Designing a minibinder against glycine cleavage system H protein

The target is glycine cleavage system H protein, a small lipoyl-bearing carrier that shuttles intermediates between the enzymes that break down glycine.

Target sequence: MSGMIPEDLRYNKEHEWVRLNGQKVTLGISDFAQDALGDVVFVDLPKVDTEMTANQEIGEVESTKATSSLYSPVSGKIVEVNAELQDHPEYLNQDPYGKGWIAVIKLANPADVEALMTASQYAEFLSSQN

Starting binder sequence: SARERFLALIDFIERHGGRAVDDGEMLALFRLYFRNPEYAEFLLAHLVRRKRKIPDTPEGHREIAERMRRAFAQLMRLAAR

In silico complex, binder last:
Amino acid sequence: MSGMIPEDLRYNKEHEWVRLNGQKVTLGISDFAQDALGDVVFVDLPKVDTEMTANQEIGEVESTKATSSLYSPVSGKIVEVNAELQDHPEYLNQDPYGKGWIAVIKLANPADVEALMTASQYAEFLSSQN
Amino acid sequence: SARERFLALIDFIERHGGRAVDDGEMLALFRLYFRNPEYAEFLLAHLVRRKRKIPDTPEGHREIAERMRRAFAQLMRLAAR
């Protein structure tokens, strides 16, 4: 069984979460993802004002064990990034749902969020992985 | 100190670009700074990834140097645990 899976978030198969607030979402990686990565050393953050389509690669997380791409689960425009991760990449390990937030995206299509997994669906997805 | 020599190497990269020293020599220098070989290999891989993404310009050299310093600082925090 994976660690914490907050009920108010939506998740994708790449182990990213979004939190909806009006026309925007906050993006991060799940507790499962940070545990699988190990100690994070560097976060390659996307640039503010980048426009992207759902499932586009927008950045990268590098750990001592692995490198993992970051994807946007939604179409939209990046309006804010968590610059604290430049000097505190360990926030992804310590607080993936809080201080470890990565970007805020203004949605192009509100339906993108409803297409993502609920916490229960994500928990089932994790338990069913090969 | 190893810290001072690493930072001097990064200053050199900032002035002259990350392509002024070949990757094998760079790894050998990083291995002098860390007992844990994973950290030296991470730093080389990190440098190589940045060089592929960042233009070979004075601004790009500064960006690479800054990213290398941040990665180094984080590895030093992990090593101190």
């Amino acid at each position: 069984m994976s660690g914490m899976i907050p009920e108010d978030l939506r998740y994708n198969k790449e182990h990213e979460w979004v939190r909806l607030n009006g026309q925007k979402v906050t993006l991060g990686i799940s507790d499962f993802a940070q545990d699988a990565l190990g100690d994070v050393v560097f976060v390659d953050l996307p640039k503010v004002d980048t426009e992207m389509t759902a499932n586009q690669e927008i950045g990268e997380v590098e750990s001592t064990k692995a490198t993992s791409s970051l994807y946007s689960p939604v179409s939209g425009k990046i309006v804010e990034v968590n610059a604290e991760l430049q000097d505190h990449p360990e926030y992804l390990n310590q607080d993936p749902y809080g201080k470890g937030w990565i970007a805020v995206i203004k949605l192009a299509n509100p339906a993108d969020v409803e297409a993502l997994m609920t916490a229960s669906q994500y928990a089932e997805f994790l338990s069913s992985q090969n | 100190s190893a810290r001072e020599r690493f930072l001097a190497l990064i200053d050199f990269i900032e002035r002259h670009g990350g392509r002024a020293v070949d990757d094998g020599e760079m790894l050998a220098l990083f291995r002098l700074y860390f007992r844990n070989p994973e950290y030296a290999e991470f730093l080389l891989a990190h440098l190589v990834r940045r060089k592929r993404k960042i233009p070979d310009t004075p601004e790009g050299h500064r960006e690479i140097a800054e990213r290398m310093r941040r990665a180094f600082a984080q590895l030093m925090r992990l090593a101190a645990r």

The site centers on the target's V41 and F42, hydrophobic residues on a strand. Around them lie the acidic D39, D44, E60 and E62, the polar S63 and T64, and a helical stretch bearing Q86, D87, P89 and E90. The 81-residue binder meets this surface mainly with helices 3 and 4. None of these binders has been made or assayed, so every structure and outcome is a prediction. Each variant is built from the running best, initially the starting binder, and compared with it.

1. What happens when R70L and Q74R are made together in helix 4? The pair is predicted to be neutral and is not kept. Binder R70 hydrogen-bonds to target Q86 and forms a salt bridge with D87, whereas leucine rests against target F42. At binder position 74, arginine stays against target V41 and P89 but trades hydrogen bonds with E90 and the V40 backbone for ones with the V41 and Q86 backbones. Nearby contacts also shift, and the gains and losses may roughly cancel.

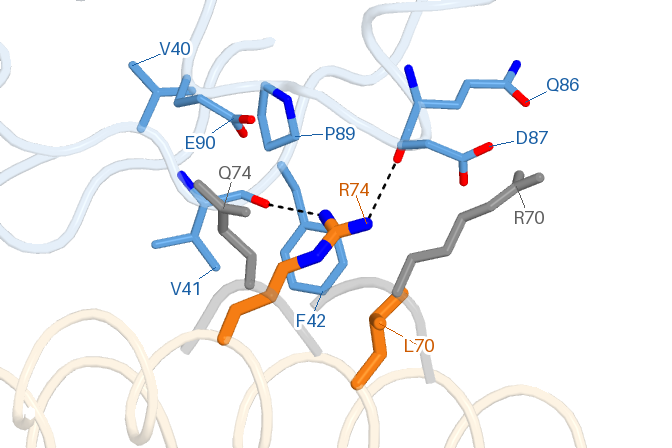
Q74R and R70L are shown with target V41, F42, Q86, D87 and E90, with old side chains in gray, new ones in orange and target residues in blue. Each close-up shows one of several predicted models, with close polar atoms joined by dashes; the discussion ignores those that don't recur across predictions.

2. How does the binder fare with M26A in helix 2 and F42Y in helix 3? This variant is predicted to be beneficial and becomes the running best. Tyrosine preserves the ring's packing against target V41, E62 and S63, while adding contact with T64 and a hydrogen bond to E62. Binder position 26 has no lasting contact with the target before or after. A hydroxyl plausibly suits this polar edge, but either edit could be responsible.

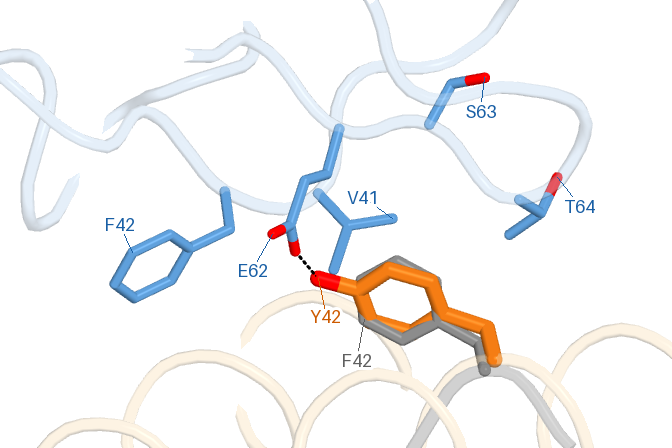
Binder edit F42Y is shown with target V41, F42, E62, S63 and T64.

3. What does R81N do at the binder's C-terminus? It is predicted to be deleterious, so R81 stays. Arginine forms a salt bridge with target D39, while the shorter, uncharged asparagine finds no stable partner. Binder R77 gains a salt bridge with target E90, which apparently does not make up the loss.

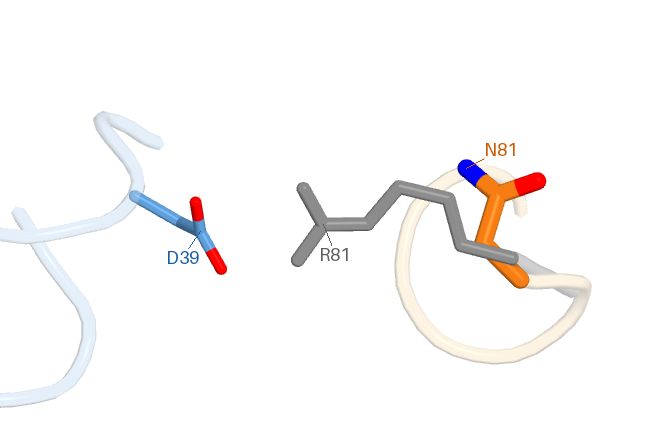
R81N is shown with target D39.

4. What follows from combining R70W and L75K in helix 4? The prediction is strongly deleterious, and both edits are dropped. In the running best, R70 engages target Q86 and D87, and L75 lies against target V41. The variant cannot be placed reliably on the target, so its contacts are unknown. A charge beside hydrophobic V41 could be costly, as could the bulk of tryptophan.

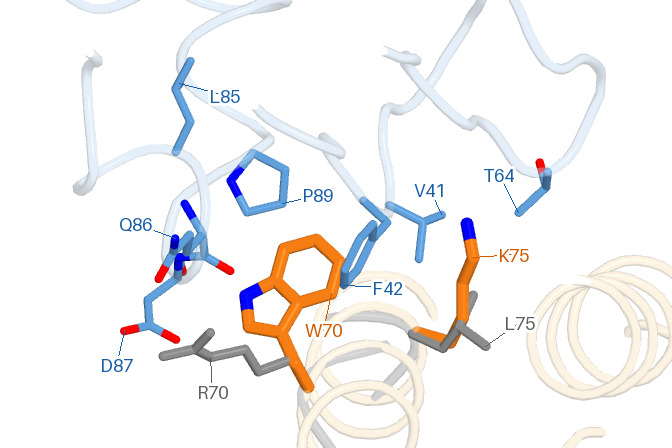
R70W and L75K are laid onto the earlier design's pose, near target V41, F42, Q86 and D87.

5. How does an aromatic end residue, R81Y, compare? This edit is predicted to be deleterious and is set aside. Tyrosine makes no persistent target contact, so the salt bridge to D39 disappears, and binder R77 also loses its hydrogen bond to the target's D87 backbone. Together with R81N, this suggests that the position needs positive charge more than size or polarity.

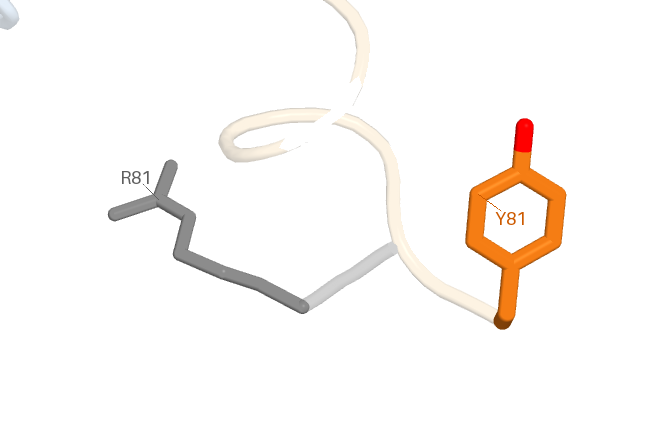
R81Y is shown with the old binder laid onto the new pose and no target residue near enough to draw.

6. What is the effect of R49K in helix 3 with R77D in helix 4? Together they are predicted to be deleterious, leaving the running best unchanged. Lysine retains the salt bridge to target E62 and adds one to E60, but aspartate loses arginine's hydrogen bond to the target's D87 backbone. Binder Y42 also parts from target S63, and binder R81 from target D39. Repulsion between the new aspartate and the acidic surface is a reasonable guess, though neither edit is tried alone.

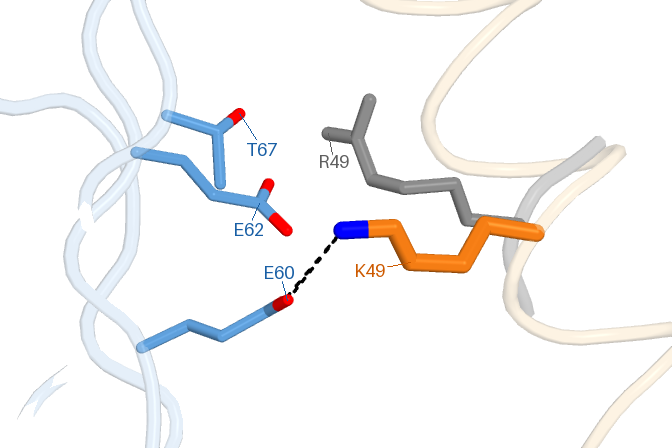
R49K is shown with target E60, E62 and T67.

7. What if H46Q in helix 3 accompanies L75W in helix 4? The combination is predicted to be strongly deleterious and is discarded. Binder H46 lies against target F42 and hydrogen-bonds to E62, while binder L75 covers target V41. No dependable arrangement of the complex emerges after the edits. Glutamine lacks histidine's ring and tryptophan may be too large for leucine's place, so either could disturb the center of the interface.

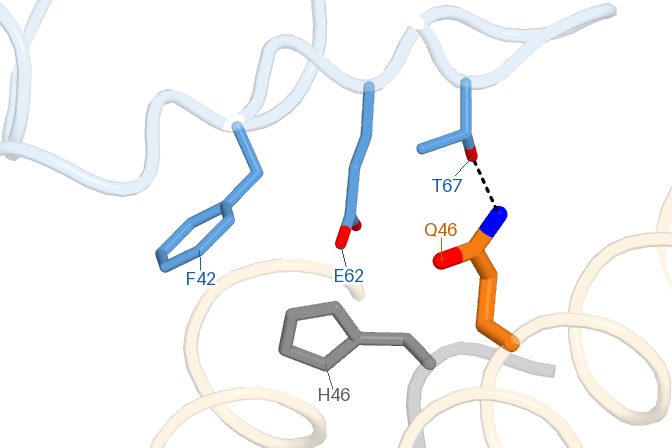
H46Q is shown with target F42, E62 and T67.

8. Where do A71Y in helix 4 and the terminal R81H leave the design? They are predicted to be strongly deleterious, and neither is carried forward. Binder A71 only grazes target V41, and binder R81 pairs with target D39. The variant's position on the target is uncertain. Tyrosine may not fit where alanine sits, and a mostly uncharged histidine is probably a poor substitute in a salt bridge.

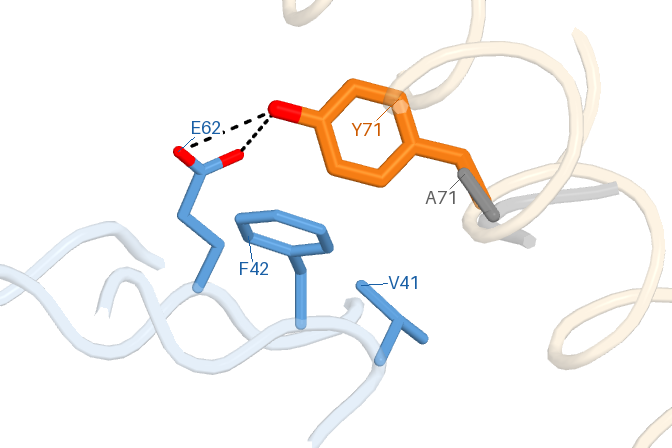
A71Y is shown with target V41, F42 and E62.

9. What does R50Q alone do in helix 3? It is predicted to be strongly beneficial, and the variant becomes the running best. Arginine's salt bridges with target D44 and E62 give way to a hydrogen bond from glutamine to E62, and binder E38 comes to touch target T64. These contacts do not readily explain so large a gain. One possibility is that binder R49, K53 and R67 already serve this acidic patch, so a neutral side chain eases crowding among positive charges while still engaging E62.

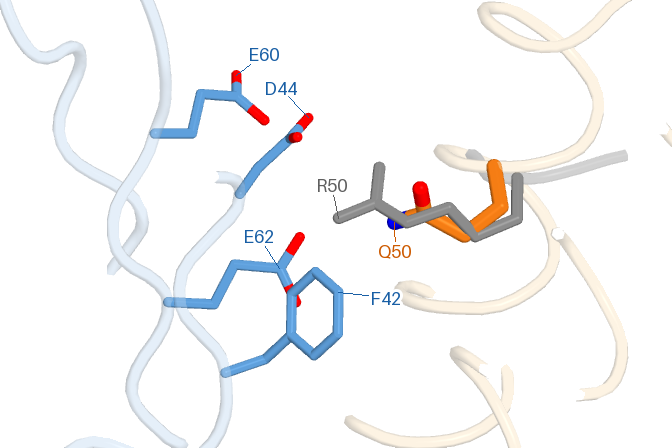
R50Q is shown with target F42, D44, E60 and E62.

10. How does R70L behave on its own? The predicted effect is neutral, and R70 remains. Leucine keeps the packing against target F42 and Q86 but gives up the hydrogen bond to Q86 and the salt bridge to D87. Binder E38 also leaves target T64. The nonpolar part of arginine may supply most of what this position contributes.

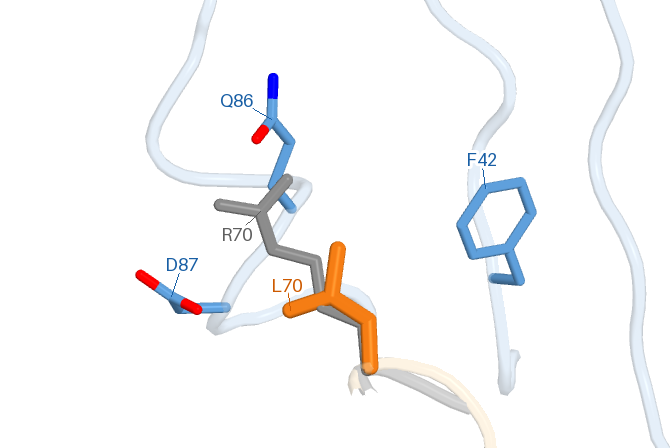
R70L is shown with target F42, Q86 and D87.

11. What comes of F6I in helix 1 together with Y42F in helix 3? The pair is predicted to be beneficial, and both edits enter the running best. Phenylalanine still sits against target V41, E62 and S63, but the E62 hydrogen bond goes, as do the contacts of binder positions 42 and 38 with target T64. Binder position 6 has no lasting target contact in either form. The contacts do not account for the gain, which might arise within the binder's own fold, but the hydroxyl appears dispensable.

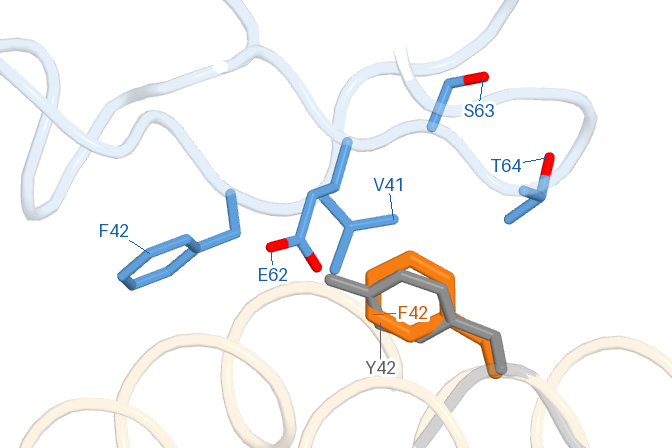
Binder edit Y42F is shown with target V41, F42, E62, S63 and T64.

12. How does the interface respond to H46Y? This single edit is predicted to be strongly deleterious, so histidine stays. Tyrosine touches target F42 and E62 but lacks histidine's hydrogen bond to E62. Binder Q50 loses its own hydrogen bond to that glutamate, binder R49 stops packing against it, and binder R70 loses contact with target F42. The larger ring seems to unsettle the surrounding network.

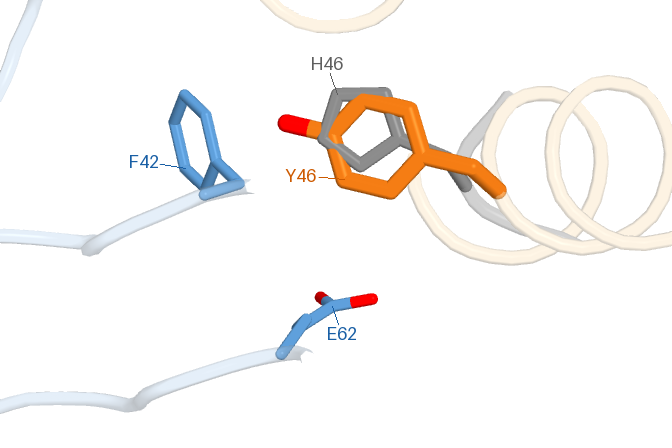
H46Y is shown with target F42 and E62.

13. What do L75F and L78G do in helix 4? A strongly deleterious effect is predicted, and both leucines are retained. Binder L75 and L78 rest on target V41 and D39 respectively, and the variant has no trustworthy placement for comparison. Phenylalanine may crowd V41, while glycine removes a packing side chain and tends to destabilize helices. Their effects cannot be separated here.

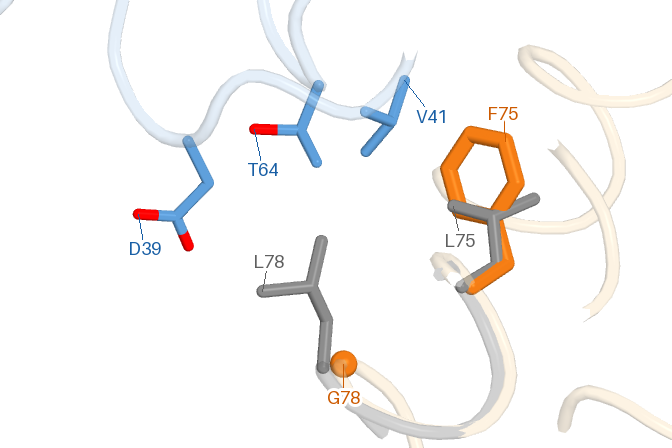
L75F and L78G are shown with target D39, V41 and T64.

14. What happens with F42Y and H46N, a turn apart in helix 3? The variant is predicted to be strongly deleterious and is not adopted. Tyrosine keeps the old packing and adds a hydrogen bond to target E62. Asparagine also hydrogen-bonds to E62 but loses histidine's contact with target F42. Binder R49 and R70 lose packing against target E62 and F42 respectively. Since an earlier running best carries Y42, H46N is the likelier cause, suggesting that a hydrogen bond alone is insufficient there.

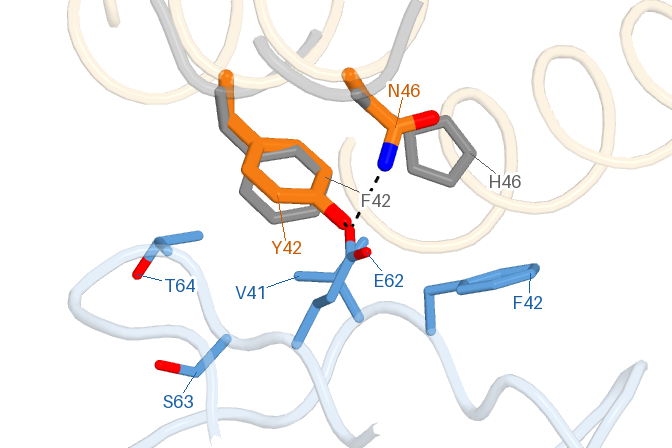
Binder edits F42Y and H46N are shown with target V41, F42, E62, S63 and T64.

15. How does Q50R in helix 3 combine with R67L in helix 4? The result is predicted to be strongly deleterious, and the running best stands. Arginine replaces glutamine's hydrogen bond to target E62 with a salt bridge. Leucine stays against target F42 but cannot pair with D44. Binder K53 loses its salt bridge to target D44 too, and binder R70 leaves target F42. Reversing R50Q probably hurts, and taking away D44's partners may add to the cost.

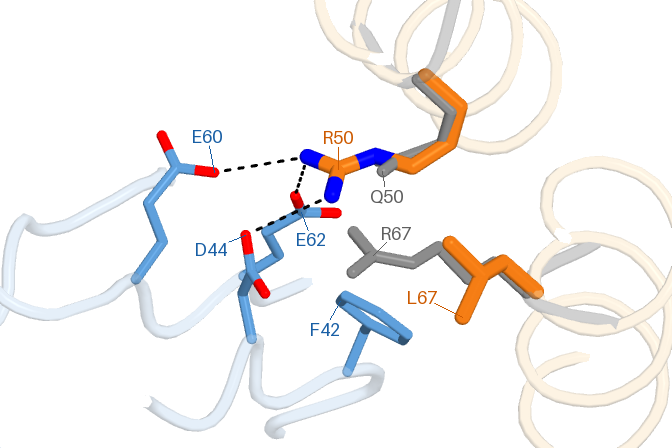
Q50R and R67L are shown with target F42, D44, E60 and E62.

16. What if the binder takes F42L along with R67L? These edits are predicted to be strongly deleterious and are left behind. Beforehand, binder F42 spans target V41, E62 and S63, while binder R67 joins target F42 and D44. Afterward the complex is too uncertain to read. Leucine may cover less surface than the ring and cannot replace arginine's charge. R67L is shared with the previous variant, which casts suspicion on it without isolating it.

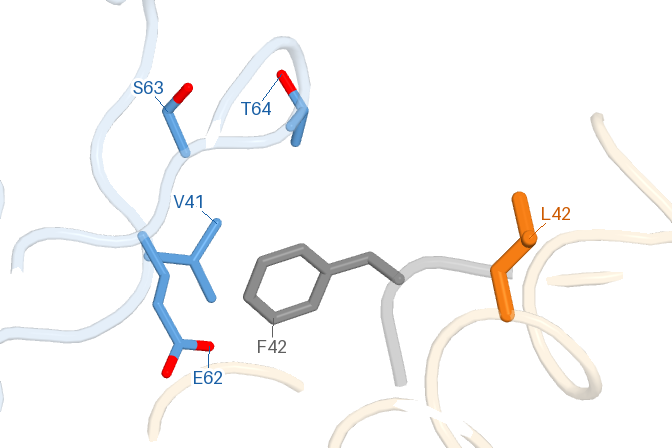
Binder edit F42L is laid onto the earlier design's pose, near target V41, E62, S63 and T64.

17. What does R70L do now that the binder carries I6 and F42? It is again predicted to be neutral and is not kept. Leucine maintains contact with target F42 and Q86 without arginine's polar bonds to Q86 and D87, reinforcing the inference that those bonds add little overall.

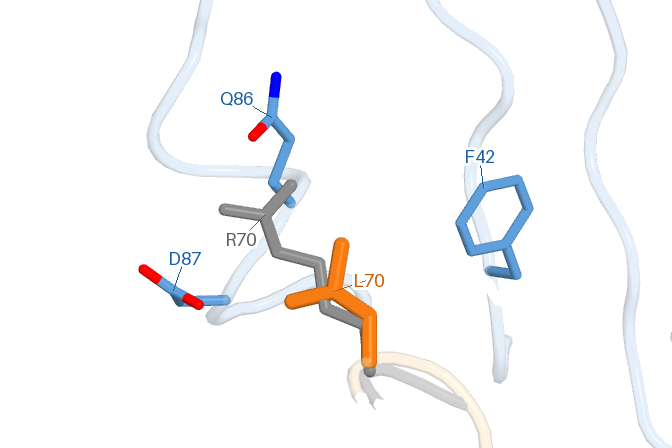
R70L is shown beside target F42, Q86 and D87.

The best design overall is variant 11, which differs from the start by F6I, M26A and R50Q. Taken together, these edits are predicted to be strongly beneficial, and the interface is modelled with confidence.

Final binder sequence: SARERILALIDFIERHGGRAVDDGEALALFRLYFRNPEYAEFLLAHLVRQKRKIPDTPEGHREIAERMRRAFAQLMRLAAR

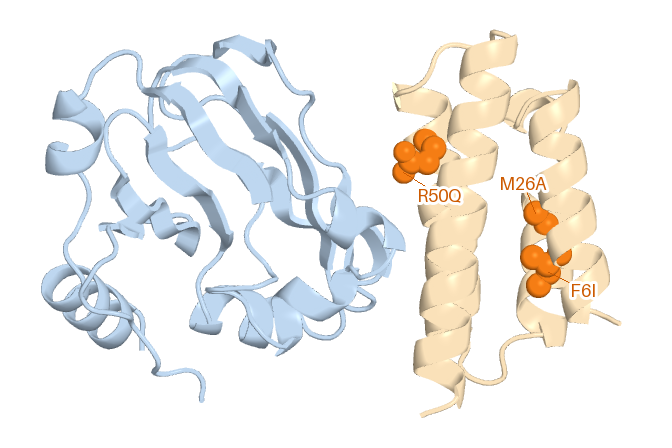
The final complex is shown with the target in pale blue, the binder in pale orange and side chains that differ from the start as orange spheres.

The predictions favor a binder that fits closely over target V41 and F42 and places charge selectively around them. On binder helix 3, that means an aromatic ring at 42, histidine at 46 to combine packing with a hydrogen bond to target E62, and neutral glutamine at 50 between the positive R49 and K53. Further along the binder, they favor R81 opposite target D39 and accept either arginine or leucine at 70. On the weaker evidence of paired edits, they also favor keeping binder R67 opposite target D44, a small residue at 71, leucines at 75 and 78, and arginine over an acid at 77. They disfavor replacing binder H46 or R81, probably also bulk or charge against target V41, and arginine at binder position 50, however attractive its salt bridges look.